User: The surface the binder covers is a helical patch on an EthD domain-containing protein from a Gammaproteobacteria bacterium.

The target sequence is: MVKLTICAKRRADLTHEQFDAYWRDEHGPLVRSTTEFSRHIRAYVQCHGVGSAGAFGGGSDWDGIAELWFDDVESMQRAFAEPRYLEVIRPDELKFVDIEGCVSYVSEELKVI

The starting minibinder is: SRESQIAFYIEVIRREIAIYRRKLREAEGASSAAAAAEAAEDVEDILRVLRYYIRKLLRLLRSQ

Predicted complex (target, then binder):
């Protein structure tokens, strides 16, 4: 099992609140309903920022964090090569995400506690 | 691996080009001004995505 973590930055012409609402109310449901893509995903979690968390949060570098689980790297690559992802989901990201400003990381989890 | 990443970007670029060509035909065949405008917006979105993937591939190739 692998996890894809995406740190997402909003489009420059949006407020954080506009990014947050679109991601929650429009993009999330679109991902879930696009079964050609979502069938590869074992879990999808949207991490919505809680604003300033004092010393623990830089606060403003990212607008949200997406976490997606796949069986393996090959399954993840197949999902992101799906024609429906490329046609429907990826272009929808352009409505609220600065795709050039995002970073991603693929990991295996080790539960320490 | 680097080779796996290159293969992935080549594959998604090929698929995006196919989608772009289909969207372009849809825009040319649109039966109303509203349909034509929506289709043109779709074409622009696909081109932005295509440019992103090409940039990623070129960066990966240049890192050697």
């Amino acid at each position: 099992m692998v996890k894809l973590t995406i740190c997402a930055k909003r489009r420059a012409d949006l407020t954080h609140e506009q990014f947050d609402a679109y991601w929650r109310d429009e993009h999330g449901p679109l991902v879930r309903s696009t079964t050609e893509f979502s069938r590869h995903i074992r879990a999808y979690v949207q991490c919505h920022g809680v604003g300033s968390a004092g010393a623990f949060g830089g606060g403003s570098d990212w607008d949200g964090i997406a976490e997606l689980w796949f069986d393996d790297v090959e399954s993840m690559q197949r999902a992101f090569a799906e024609p429906r992802y490329l046609e429907v989901i990826r272009p929808d990201e352009l409505k609220f995400v600065d795709i050039e400003g995002c970073v991603s990381y693929v990991s295996e989890e080790l539960k320490v506690i | 691996s680097r080779e796996s990443q290159i293969a992935f970007y080549i594959e998604v670029i090929r698929r995006e080009i196919a989608i772009y060509r289909r969207k372009l035909r849809e825009a040319e065949g649109a039966s109303s001004a509203a349909a034509a405008a929506e289709a043109a917006e779709d074409v622009e979105d696909i081109l932005r995505v295509l440019r992103y993937y090409i940039r990623k591939l070129l960066r990966l190739l240049r890192s050697q």

How do they meet?

Advisor: Two binder helices lie across the patch, which mixes nonpolar target residues such as F80, L86 and L94 with charged ones such as E87, R90 and E100. All structures and binding changes here are computed, with no measurement to confirm them.

User: The first step changes the binder's E to K at position 11 and R to T at position 15. E11 has no lasting contact, while R15 touches the target's A81 and L86 and hydrogen-bonds to the A81 backbone. What happens?

Advisor: The modelled interaction gets much stronger, making this the current lead. K11 reaches A81, and T15 rests against P83 and L86. A compact threonine may suit that nonpolar spot, though either substitution could be responsible.

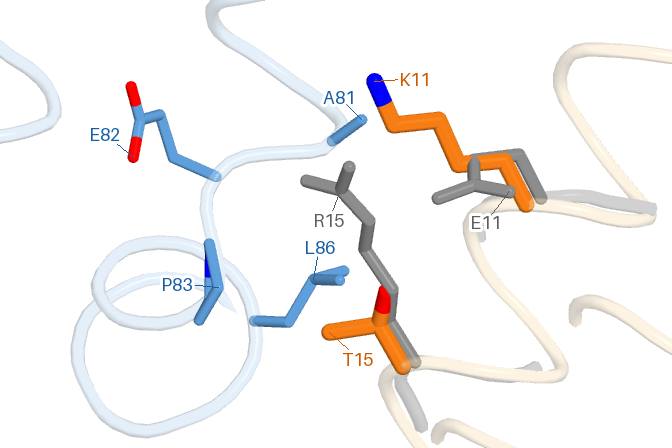
Position 15 (R to T) and position 11 (E to K) near target A81, P83 and L86, with old side chains gray, new ones orange and target residues blue. In every panel, a dashed line is a polar contact in that particular model; only those that persist from model to model count as bonds in the text.

User: What about F to K at position 8 and V to M at position 49? F8 lies against target Q77 and F80, and V49 against R90 and P91.

Advisor: The calculation strongly disfavors the pair. It cannot place this binder reliably, so the new contacts are unknown. Trading an aromatic ring for a charge beside F80 is a plausible cause.

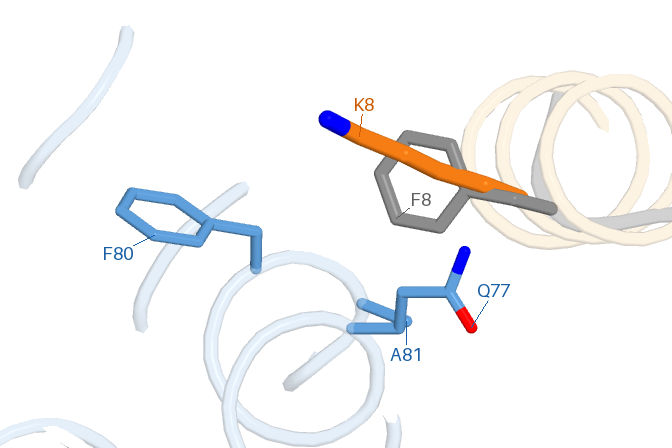
F to K at position 8, overlaid on the earlier pose, near target Q77, F80 and A81.

User: And I to Q at position 46 with L to F at position 57? I46 grazes target L86, E87 and P91, while L57 makes no regular contact.

Advisor: These are predicted to stabilize the complex, and both carry forward. Q46 hydrogen-bonds to the L86 backbone, probably the useful change, since F57 stays off the target. Binder K23 also swaps its salt bridge with E87 for a backbone hydrogen bond, and binder D45 pairs with target K95.

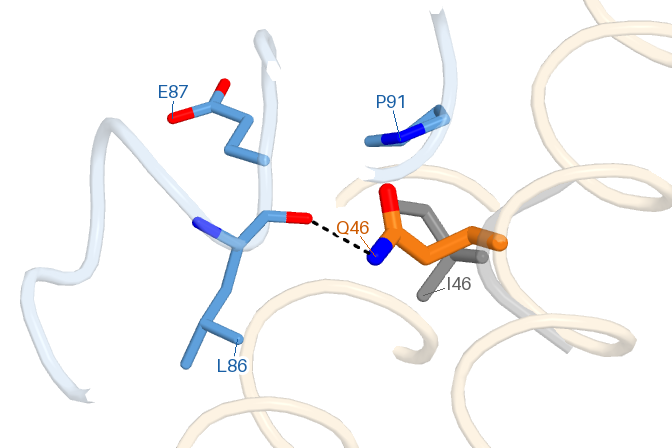
I to Q at position 46, near target L86, E87 and P91.

User: Next come E to V at position 16 and R to E at position 48. E16 touches target L86, and R48 touches L94.

Advisor: The calculation favors them, so both join the current lead. Each keeps its partner, although binder D45 leaves L94. Valine may be a better neighbor for the hydrophobic L86, and E48 may suit the positive charge of target K95, but the contacts do not settle it.

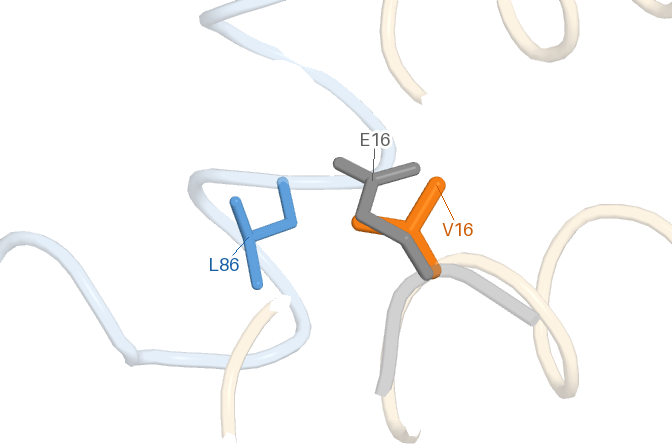
E to V at position 16, beside target L86.

User: How about V to I at position 12 and Q to V at position 46? V12 sits against target A81 and L86, and Q46 bonds to the L86 backbone.

Advisor: The modelled interaction gets weaker. I12 keeps the same partners, but V46 loses contact and binder F8 slips off F80. Valine's side chain cannot hydrogen-bond, which may explain the loss.

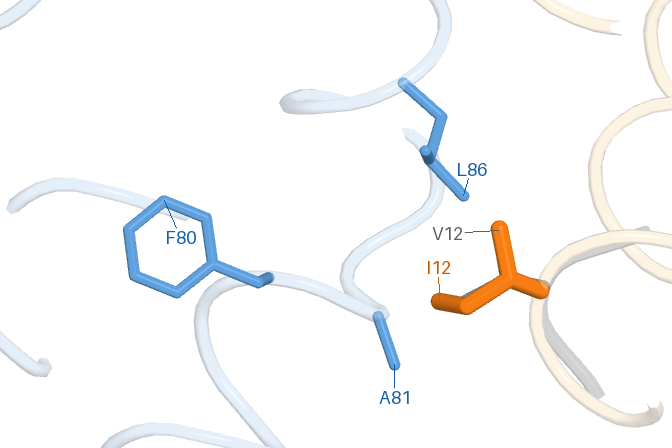
V to I at position 12, near target F80, A81 and L86.

User: Suppose that bonded glutamine changes Q to H at position 46, with V to A at position 49, where valine touches target R90 and P91.

Advisor: That is predicted to destabilize the complex. H46 leans on E87 without the backbone bond, and A49 reaches only R90. Lost bonding and thinner packing could both contribute.

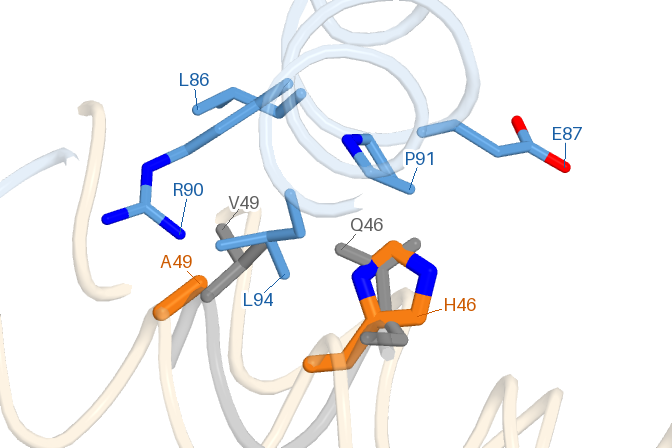
V to A at position 49 and Q to H at position 46, near target L86, E87, R90 and P91.

User: What of Q to D at position 46 and Y to E at position 52? Q46 has its L86 bond, while Y52 hydrogen-bonds to target R90 and lies along R90, I99 and E100.

Advisor: The calculation disfavors this heavily. D46 only brushes E87, a like charge. E52 forms a salt bridge with R90 and still touches I99, but binder Y53 loses its R90 bond. The new charge pair apparently cannot offset the missing ring and hydrogen bonds.

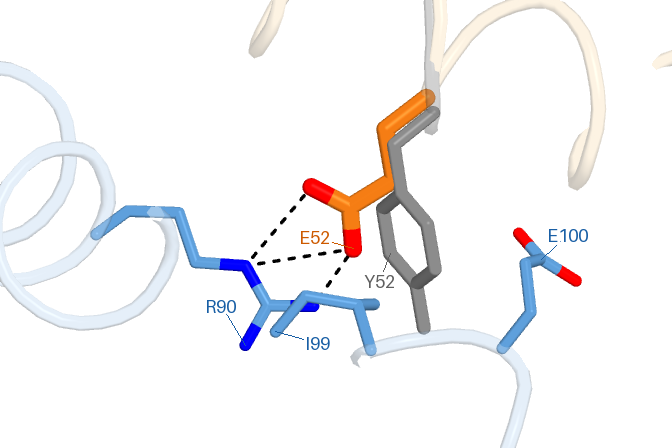
Y to E at position 52, near target R90, I99 and E100.

User: Then E to L at position 41 and R to V at position 55? E41 skims target K95, and R55 forms a salt bridge with E100.

Advisor: The modelled interaction is essentially unchanged, and the current lead stays. Neither new residue holds a target contact. The R55 bridge seems dispensable, perhaps because it is exposed to water at the edge of the site.

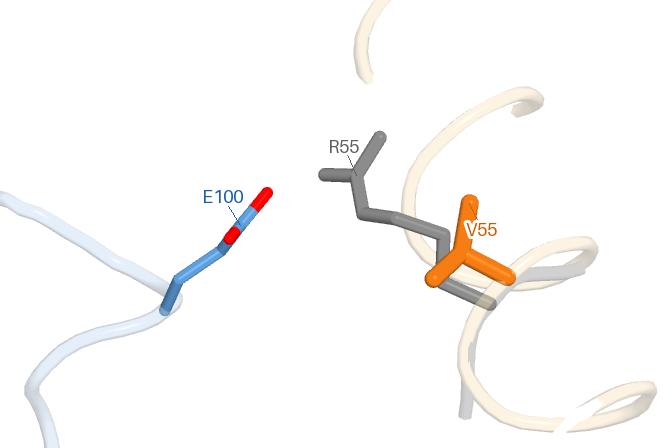
R to V at position 55, near target E100.

User: Consider V to A at position 12 and I to T at position 19. V12 meets target A81 and L86, and I19 covers P83, L86 and E87.

Advisor: A large destabilization is predicted. A12 hardly reaches L86, and T19 retains only E87. Shrinking both side chains probably leaves L86 poorly covered.

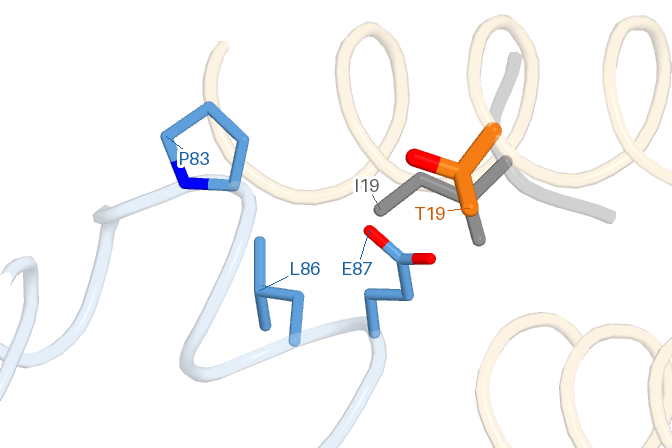
I to T at position 19, near target P83, L86 and E87.

User: What follows from E to F at position 41 and Y to R at position 53? E41 is marginally near target K95, while Y53 touches L86 and hydrogen-bonds to R90.

Advisor: The modelled interaction gets much weaker. F41 finds no partner, and R53 puts a positive charge beside R90. Repulsion and the lost tyrosine contacts are the likely causes.

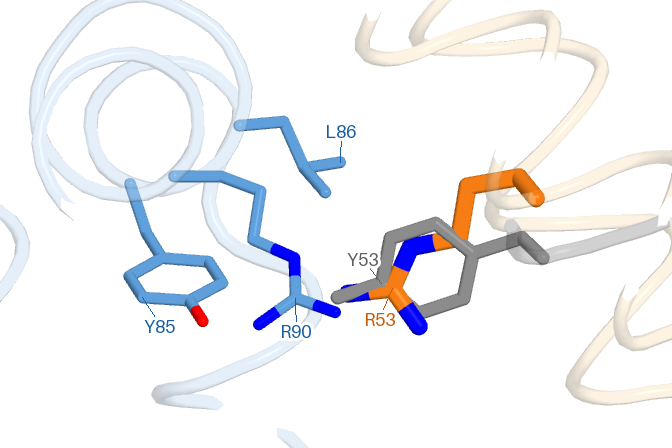
Y to R at position 53, near target Y85, L86 and R90.

User: And I to R at position 19 with R to H at position 55? I19 spans target P83, L86 and E87, and R55 pairs with E100.

Advisor: This is strongly disfavored by the calculation. R19 keeps P83 and forms a salt bridge with E87, but leaves L86, and binder R22 loses its own E87 bridge. H55 scarcely meets E100. Since losing that E100 bridge was tolerated earlier, position 19 is the likelier cause.

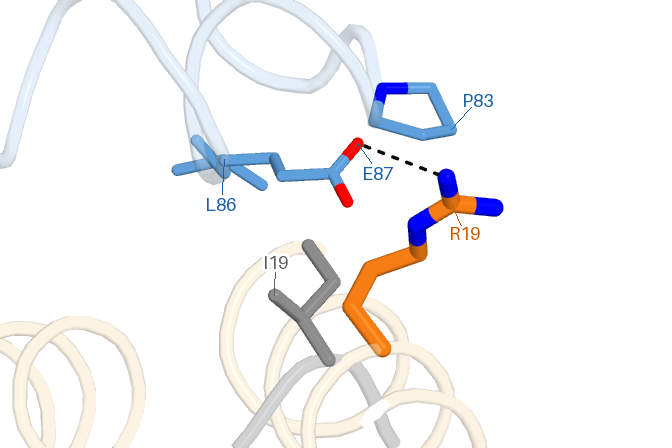
I to R at position 19, near target P83, L86 and E87.

User: How do F to W at position 8 and V to I at position 49 fare? F8 contacts target Q77 and F80, and V49 contacts R90 and P91.

Advisor: Predicted stability is about level, so neither is kept. W8 adds A81 and a hydrogen bond to the Q77 backbone, and I49 adds L94. Losses elsewhere, including binder Y52's bond to R90, may cancel those gains.

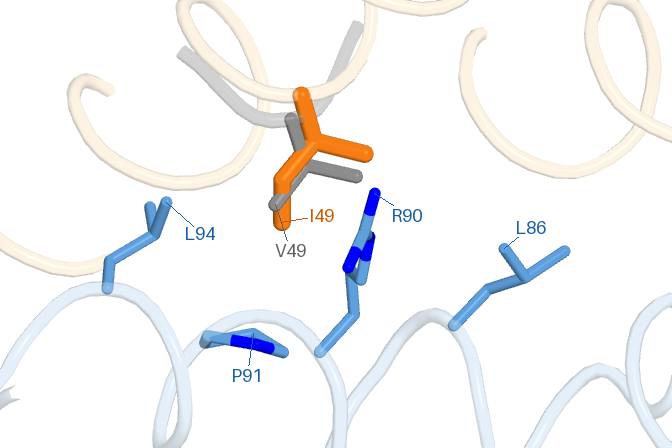
V to I at position 49, near target L86, R90, P91 and L94.

User: What about F to S at position 8, from that same spot on Q77 and F80, and R to M at position 22, where arginine pairs with target E87?

Advisor: They are predicted to destabilize the complex greatly. S8 falls out of contact, M22 only grazes E87, and binder K11 leaves A81. The earlier lysine and tryptophan variants also suggest that position 8 needs a ring, though the lost salt bridge may matter too.

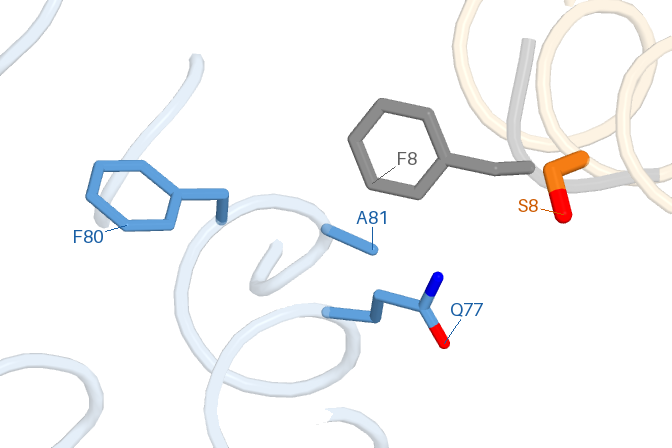
F to S at position 8, near target Q77, F80 and A81.

User: Take V to I at position 16 and Q to W at position 46. V16 touches target L86, and Q46 bonds to its backbone.

Advisor: The modelled interaction gets far weaker. I16 stays on L86, while W46 contacts L86, E87 and P91 without the hydrogen bond. Its bulk may shift the helices, as binder I19 loses P83 and E48 loses L94.

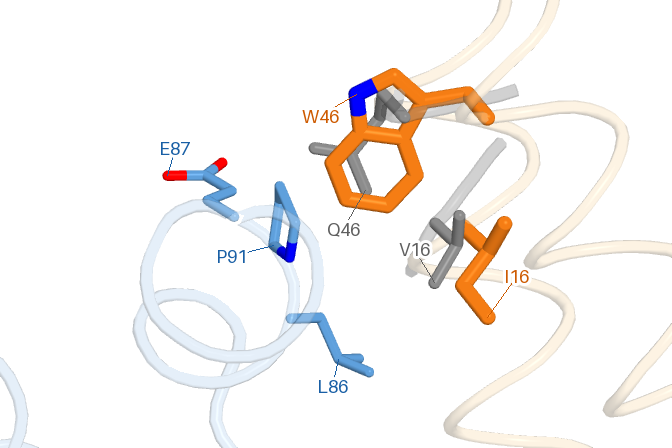
Q to W at position 46 and V to I at position 16, near target L86, E87 and P91.

User: And T to S at position 15 with V to L at position 16? T15 meets target P83 and L86, and V16 meets L86.

Advisor: The calculation shows no real preference, so the current lead stands. S15 retains just a faint touch on L86, and the binder's L16 keeps that contact. Both positions may tolerate conservative changes, or the effects may offset each other.

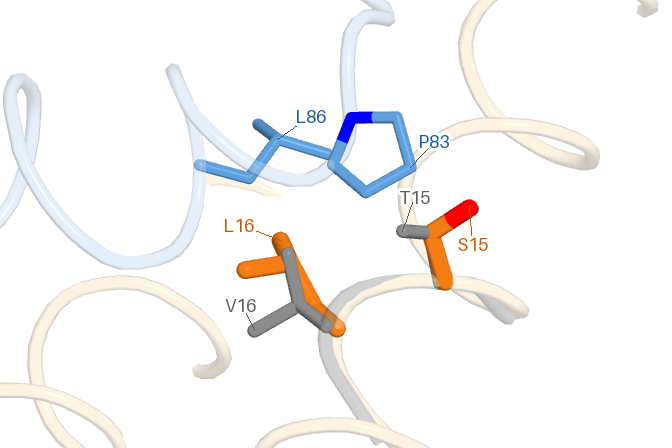
T to S at position 15 and V to L at position 16, near target P83 and L86.

User: What about I to W at position 19 and Y to F at position 52? I19 covers target P83, L86 and E87, while Y52 touches R90, I99 and E100 and hydrogen-bonds to R90.

Advisor: A marked destabilization is predicted. W19 touches only E87, perhaps being too large for the space. F52 keeps its neighbors but lacks the hydroxyl that bonds to R90. Either loss could contribute.

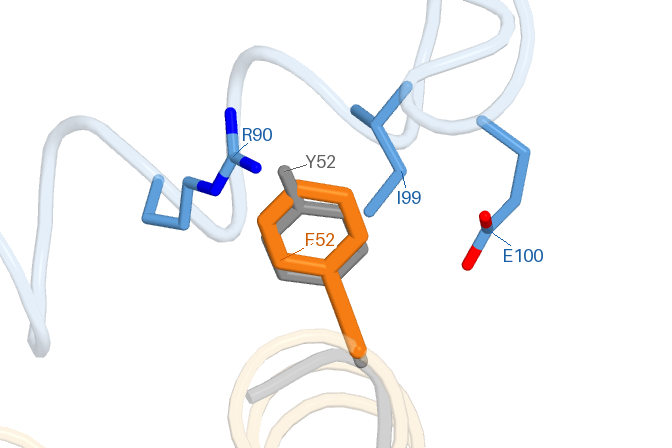
Y to F at position 52, near target R90, I99 and E100.

User: Which design is best overall, and what does this target want?

Advisor: The best is the design from the fourth step, carrying K11, T15, V16, Q46, E48 and F57. Its modelled interaction is much stronger than the starting binder's, with a confidently predicted interface.

Its sequence is: SRESQIAFYIKVIRTVIAIYRRKLREAEGASSAAAAAEAAEDVEDQLEVLRYYIRKFLRLLRSQ

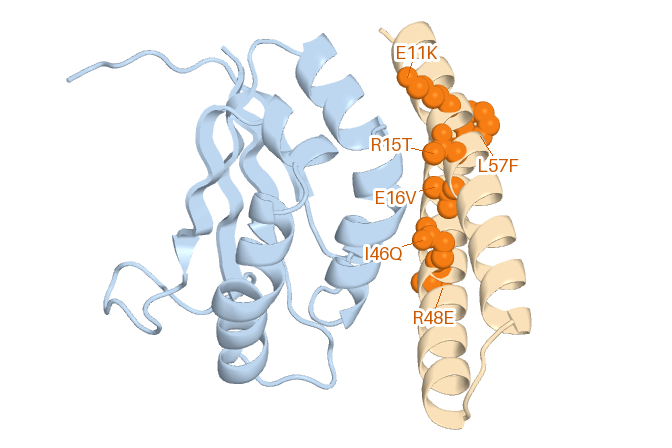
The final complex, with the target pale blue, the binder pale orange and side chains that differ from the start as orange spheres.

Because substitutions came in pairs, preferences at single positions are inferences. The predictions favor surrounding target L86 with modestly sized, uncharged side chains at binder positions 12, 15, 16 and 19, especially isoleucine at 19. They also favor an aromatic ring at 8 against F80, glutamine at 46 for the L86 backbone, valine or isoleucine at 49 against P91, and tyrosines at 52 and 53 bonding to R90.

Binder R22 and D45 supply salt bridges to target E87 and K95, while the one from R55 appears optional. The predictions argue against shrinking the central nonpolar residues, putting tryptophan at 19 or 46, placing a positive charge at 53 beside R90, or trading close packing for a salt bridge.